User: The target is a bacterial uroporphyrin-III C-methyltransferase: MKIRLKRAYDAPQDDDGFRILVDRLWPRGVARDSARIDLWLKEIAPGDELRKWFAHEPAKWTEFRDRYFQELGDNPDAVGQLMMHVRRGLVTLVYGAKDREHNNAVALKEYLEKYLYCQMDN
The starting design is a 72-residue minibinder: HYSEKFLEILEKALDAIREIIREGKPLKIKMVRFTFEGEPYVVLSVNHPVFIFPGSEAEAVRKGVEEVLEAQ

The predicted pose of the binder on its target:
Amino acid sequence: MKIRLKRAYDAPQDDDGFRILVDRLWPRGVARDSARIDLWLKEIAPGDELRKWFAHEPAKWTEFRDRYFQELGDNPDAVGQLMMHVRRGLVTLVYGAKDREHNNAVALKEYLEKYLYCQMDN
Amino acid sequence: HYSEKFLEILEKALDAIREIIREGKPLKIKMVRFTFEGEPYVVLSVNHPVFIFPGSEAEAVRKGVEEVLEAQ
């Protein structure tokens, strides 16, 4: 399972694999025809209340992550769809946040690696 | 009948349910089906960890969950 993270404002690369935007809103100033977003999965993004409460404050990171994990568990359909893409090959989770270490895509990657169990074969 | 991998993952899910009940925490279980590229799957969430199975296993998953809940 290979999951990469990339800001929407960084240039797409040919080796990014399948590019999934995981924000609820399209990043401002990013042209759709140049972003190379293969799937906009806005259902996977943190809810508006959680996002506004976090407001990119690093001191709130641990609580944001825990609450976002609960939201992901409450939305298994979106998680299941995302995981199917991840199992097919390299996925790049695309996000708009300026903070590269404390954002929704970082938390989502951690969730997929640590809290998702998938039976697909013997 | 069932693969070793299926039973391993199912038992992890059932153990998660048992642990939450044992700890007296609120339990929230969701089980939904989805289709990806024409193939059916079932997703089970137990509070926040998520377990994905082939759609063919959906009844076995449901039955296992029901048995654990009834044993309480």
How does it sit on the target?

Expert: Its third strand pairs with a short target strand, binder V50 and I52 making backbone hydrogen bonds along target Y115, Y117 and Q119. The rest of its sheet covers a helical face that includes target P76, G80 and M84. At the edges, binder K28 and E37 form salt bridges with target D74 and R88. All structures and effects here are computed predictions, not measurements.

User: What does K28Y/N47M/F51L do?

Expert: This variant is predicted to bind far worse than the start, with no reliable placement on the target. It removes the loop charge that paired with target D74, alters a loop residue grazing target G73, and takes away the third-strand ring lying against target Y117. Losing the salt bridge or the ring could matter, but their effects cannot be separated.

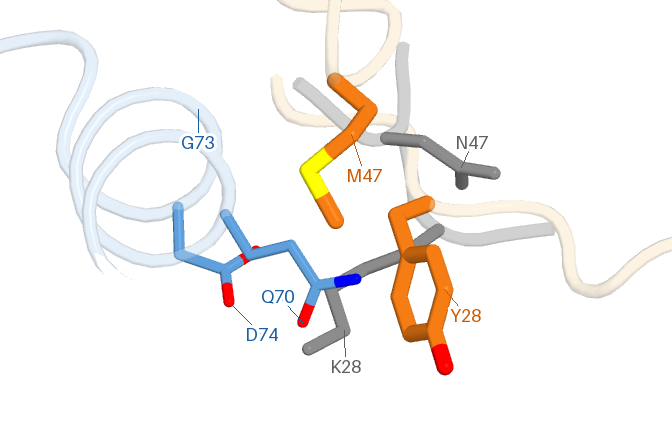
N47M and K28Y near target Q70, G73 and D74, with old side chains gray, new ones orange and target residues blue. Here and below, any dashes link polar atoms that lie close in one sampled model; the description keeps to bonds found in a majority of the models.

User: And E37R/N47K/I52K?

Expert: Predicted binding falls sharply, and the binder's position becomes uncertain. Binder E37 paired with target R88, which an arginine would probably repel, while I52 lay among target M83, M84 and L116, a greasy setting for a charged lysine. Either is a plausible cause, and N47K may contribute.

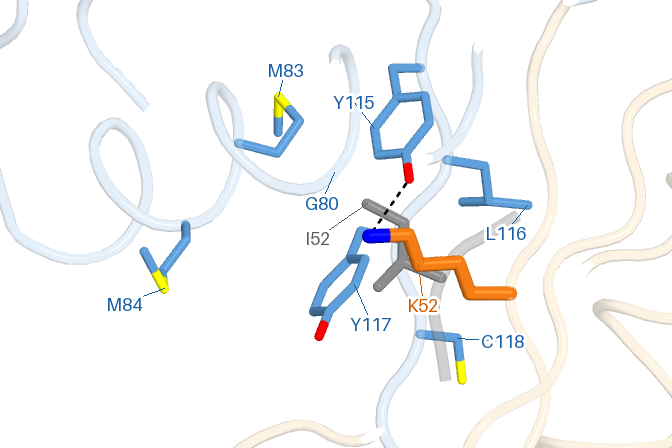
I52K beside target M83, M84, L116 and C118.

User: What about V50H?

Expert: It is predicted to bind better, and becomes the working design. In the third strand, valine's side chain touched target V79. Histidine keeps that contact, reaches target G73, P76 and Y111, and hydrogen-bonds to Y111 and the L72 backbone. A larger ring with polar nitrogens seems to suit this spot between target helices. The fit also shifts: position 50 trades its backbone bonds with target Y115 and Y117 for one to Q119, and the backbone of binder T35 bonds to target Q81.

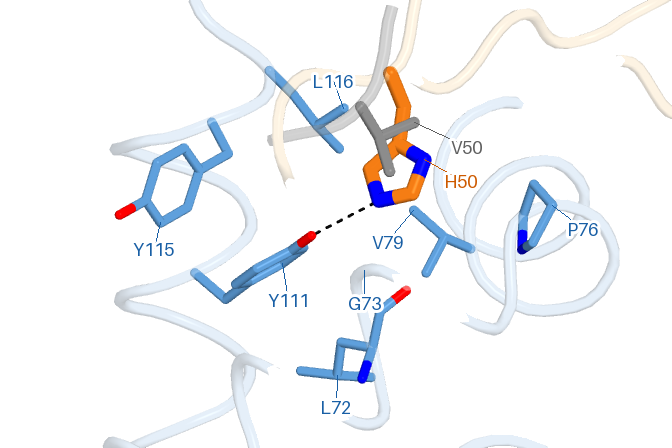
V50H among target L72, G73, P76, V79 and Y111.

User: How does K5E/H48F/I52T fare on top of that?

Expert: It is expected to diminish binding greatly. In the binder's first helix, E5 turns a repulsion with target R87 into a salt bridge, though it approaches the negative target D121. Binder F48 keeps histidine's neighbors but loses the hydrogen bond to target Q70. Binder T52 retains only target M83, giving up G80 and M84. That thinner hydrophobic cover is a reasonable suspect, though it is not isolated.

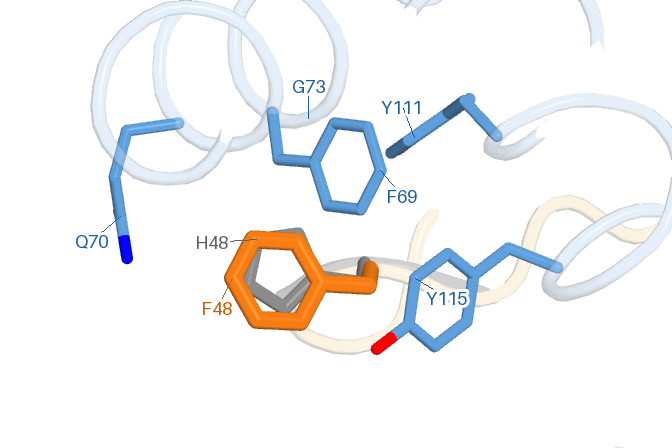
H48F beside target F69, Q70, Y111 and Y115.

User: What happens with E8S/S45A/F51L?

Expert: Modelled binding is much worse. Binder position 8 has no lasting target contact either way. In the second strand, S45 rested against target P76, whereas alanine just brushes G73. Position 51 swaps a faint contact with target Q119 for one with Y117. These small changes do not explain so large a drop.

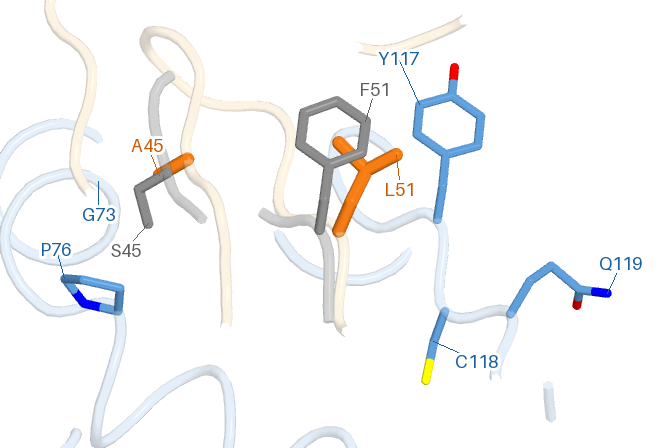
S45A and F51L with target G73, P76, Y117 and Q119.

User: And V43T alone?

Expert: The prediction is worse binding. This second-strand residue still meets target P76, but a hydroxyl replaces a methyl group, probably a poorer match for proline's nonpolar ring. Binder I52 also loses target G80 and M84, although H50 gains backbone pairing with target Y115 and Y117.

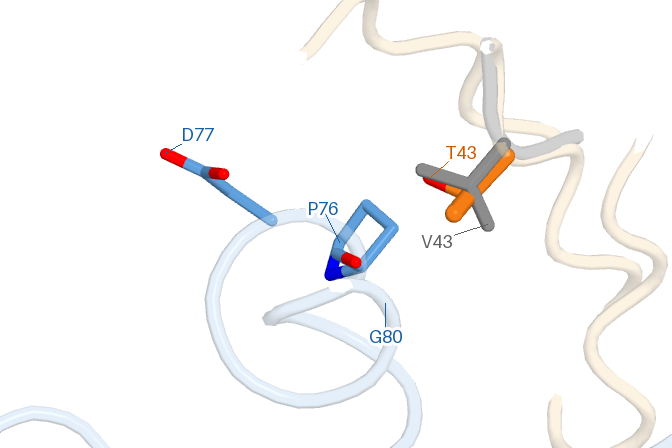
V43T near target P76, D77 and G80.

User: What does H48L do?

Expert: Predicted binding is essentially unchanged, so the working design keeps H48. In this binder loop, leucine stays against target F69, Q70 and Y115 and keeps the backbone bond to Y111, but loses the Q70 hydrogen bond and the packing against Y111. Binder H50 gains backbone pairing with target Y115 and Y117. The lost contacts may be dispensable, or offset by such gains.

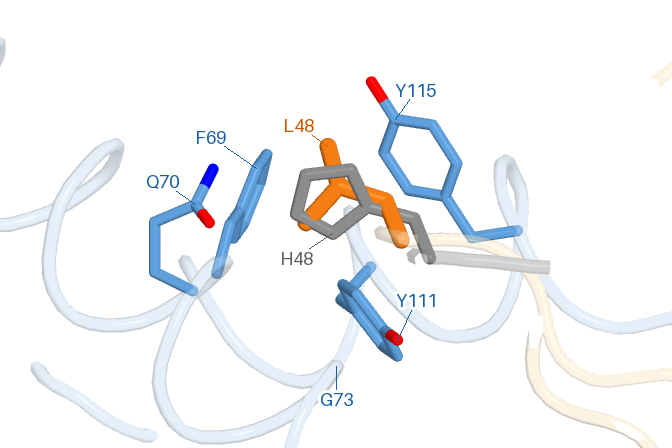
H48L beside target F69, Q70, Y111 and Y115.

User: How about Y41F?

Expert: This mutation is predicted to diminish binding sharply. It removes only a hydroxyl from the binder's second strand, and the ring still lies against target M84. Binder I52 loses target G80 while a few contacts form elsewhere. The hydroxyl appears to matter, but the contacts do not show why.

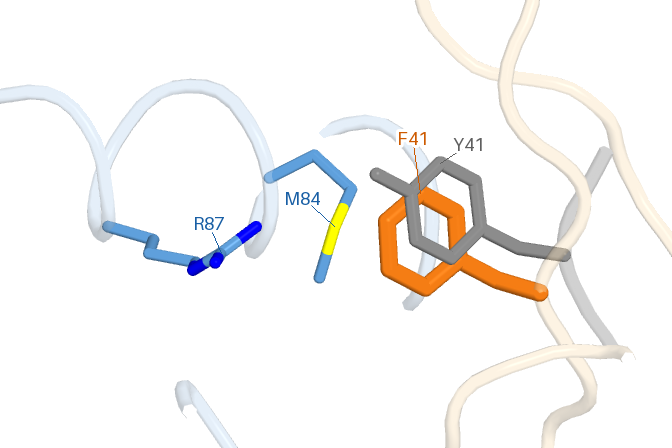
Y41F near target M84 and R87.

User: What comes of K5H/F36L/I52N?

Expert: It is predicted to bind far worse, and no dependable complex emerges. Binder K5 sat near the like charge of target R87, F36 in the first strand covered target M84, H85 and R88, and I52 touched target G80, M83 and M84. Shrinking F36 while making position 52 polar may weaken the cover over target M84.

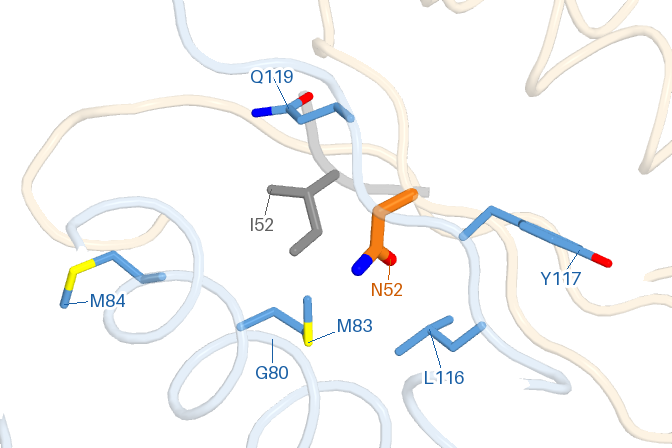
I52N among target G80, M83, M84 and L116.

User: And K30L/F34Y/E37D?

Expert: Binding is expected to be worse. In the binder's first strand, L30 cannot make lysine's hydrogen bond to the target D74 backbone, and Y34 meets target D77 where phenylalanine covered G80, Q81 and M84. Binder D37 keeps the salt bridge with target R88, so the strand mutations look the likelier causes.

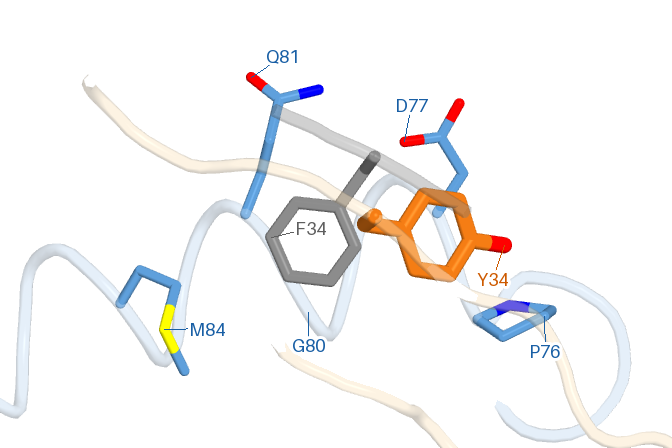
F34Y with target D77, G80, Q81 and M84.

User: What does H48D/H50V/F51P give?

Expert: A large loss of predicted binding, with no trustworthy arrangement of the two chains. Binder position 48 puts a charge where histidine met target F69, Y111 and Y115, and valine cannot make H50's side-chain hydrogen bonds. Proline at 51 may also distort the binder strand that runs alongside the target. Any of these could contribute.

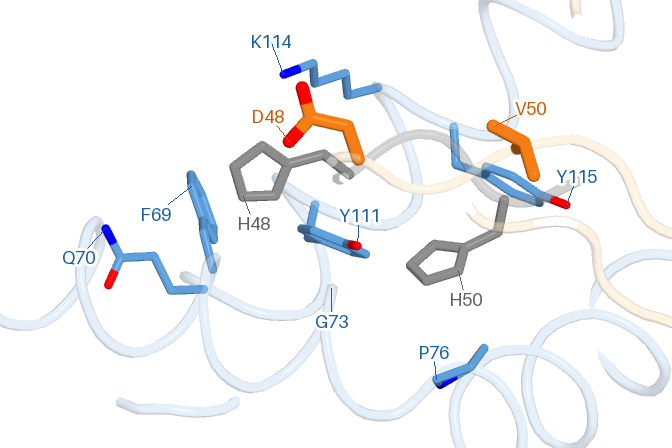
H50V and H48D near target F69, P76, Y111 and Y115.

User: What about I9L/F34I/H48L?

Expert: This combination is predicted to boost binding, and all three mutations join V50H in the working design. In the binder's first helix, I9 only skimmed target C118, whereas leucine lies along Y117, C118 and Q119. Binder I34 keeps target G80 and trades Q81 and M84 for D77, while L48 nestles against target F69, Q70, Y111 and Y115. Binder H50 and I52 also gain backbone pairing with the target, suggesting a better-seated strand. H48L alone made little difference, so the gain probably involves the other mutations or the combination.

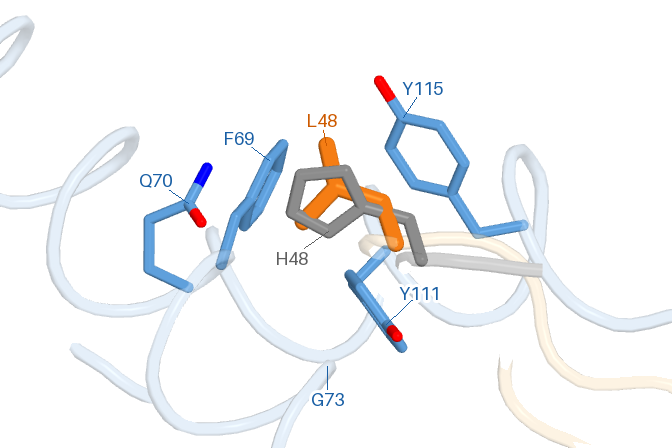
H48L with target F69, Q70, Y111 and Y115.

User: How does E37D/L48K/G55E compare?

Expert: It is modelled to bind worse. Binder D37 still pairs with target R88, and position 55, in the second helix, makes no persistent contact either way. Binder K48 loses target F69 and Q70, and I52 loses target C118 and its backbone bond to Q119. A charge beside the target's aromatic cluster may be the problem, though it is not tested alone.

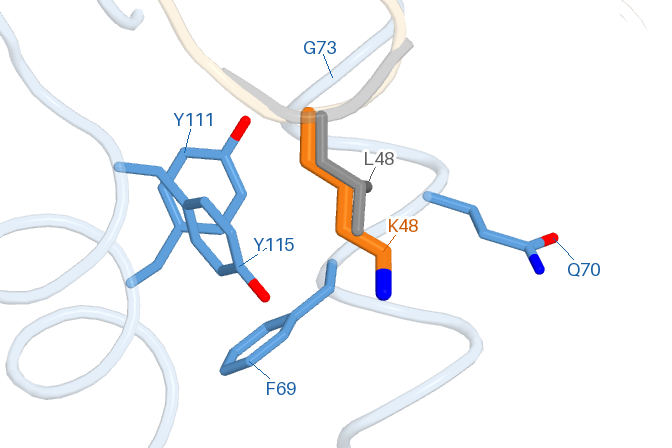
L48K beside target F69, Q70, Y111 and Y115.

User: And P49F?

Expert: Better binding is predicted, so the working design takes on F49. At the start of the binder's third strand, both residues touch target Y115 and Y117. Phenylalanine plausibly offers those tyrosines a broader surface, and removing proline may relax the strand. Binder H50 also regains its bond to the target L72 backbone, while K30 loses its packing against target D74.

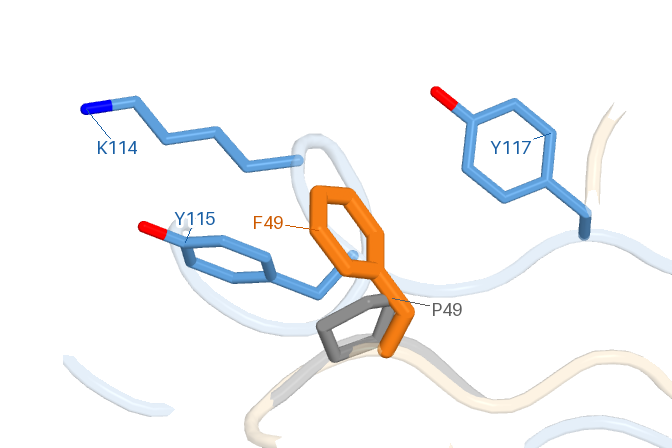
P49F near target K114, Y115 and Y117.

User: What happens with F49V/I52W/P54Q?

Expert: Computed binding is far worse. All three sit in the binder's third strand. V49 still meets target Y115 and Y117, with a smaller side chain. W52 reaches target G80 and M84 but loses M83 and the backbone bond to Q119, and Q54 gives up proline's contact with target Q119. Tryptophan's bulk may pry this end of the strand loose, but the other mutations could share the blame.

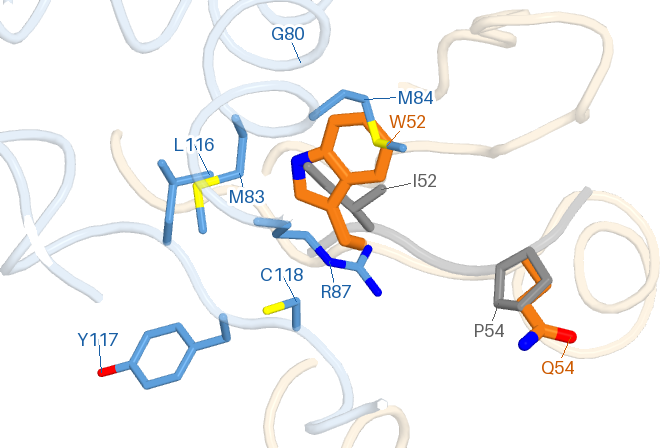
I52W and P54Q with target G80, M83, M84 and C118.

User: What does H50D do?

Expert: It is predicted to diminish binding greatly. Aspartate keeps the hydrogen bond to target Y111, the L116 contact and the backbone pairing with Y115 and Y117. It no longer fills the space against target G73, P76, V79 and Y111, or bonds to the L72 backbone. A short, charged side chain probably leaves this pocket underfilled and is costly to bury.

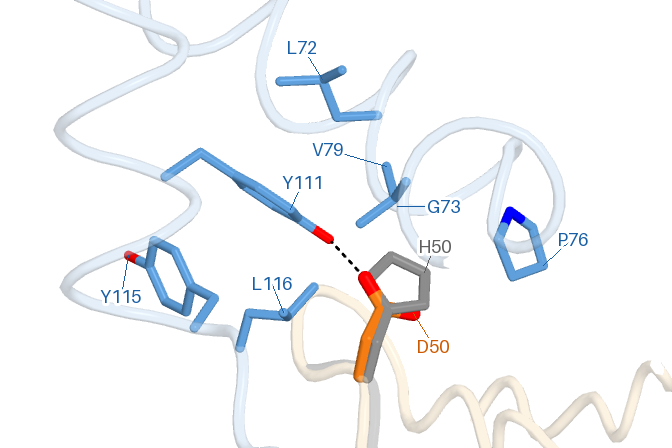
H50D among target L72, G73, P76, V79 and Y111.

User: Which design comes out best, and what does this target want?

Expert: The best carries I9L/F34I/H48L/P49F/V50H. It is predicted to bind far better than the start, with a confidently modelled interface.
Its sequence is: HYSEKFLELLEKALDAIREIIREGKPLKIKMVRITFEGEPYVVLSVNLFHFIFPGSEAEAVRKGVEEVLEAQ

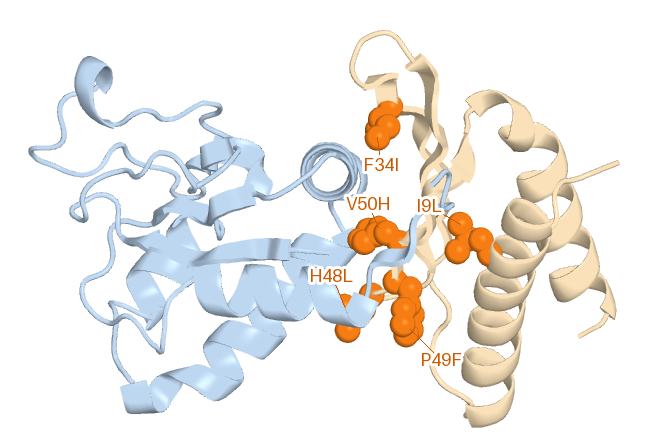
The whole final complex, with the target pale blue, the binder pale orange and side chains that differ from the start as orange spheres.

The predictions favor a binder strand whose backbone pairs with target Y115, Y117 and Q119 while its side chains fill the neighboring surfaces. The clearest preferences, each shown by a single mutation, are histidine at binder position 50, combining packing with hydrogen bonds to target L72 and Y111, and phenylalanine at 49, against target Y115 and Y117. Single mutations also favor keeping binder Y41 beside target M84 and the nonpolar V43 beside target P76. At binder position 48, leucine and histidine serve about equally.

Combined mutations give weaker support to binder I52 by target M83, F36 over target M84, L9 along target Y117 to Q119, and I34 by target G80. The same goes for an acidic residue at binder position 37 facing target R88, and lysines at 28 and 30 facing target D74.

The predictions disfavor aspartate at binder position 50, threonine at 43 and phenylalanine at 41. With less certainty, they also argue against a charge at 48, a polar or oversized residue at 52, and leucine or proline in place of F51.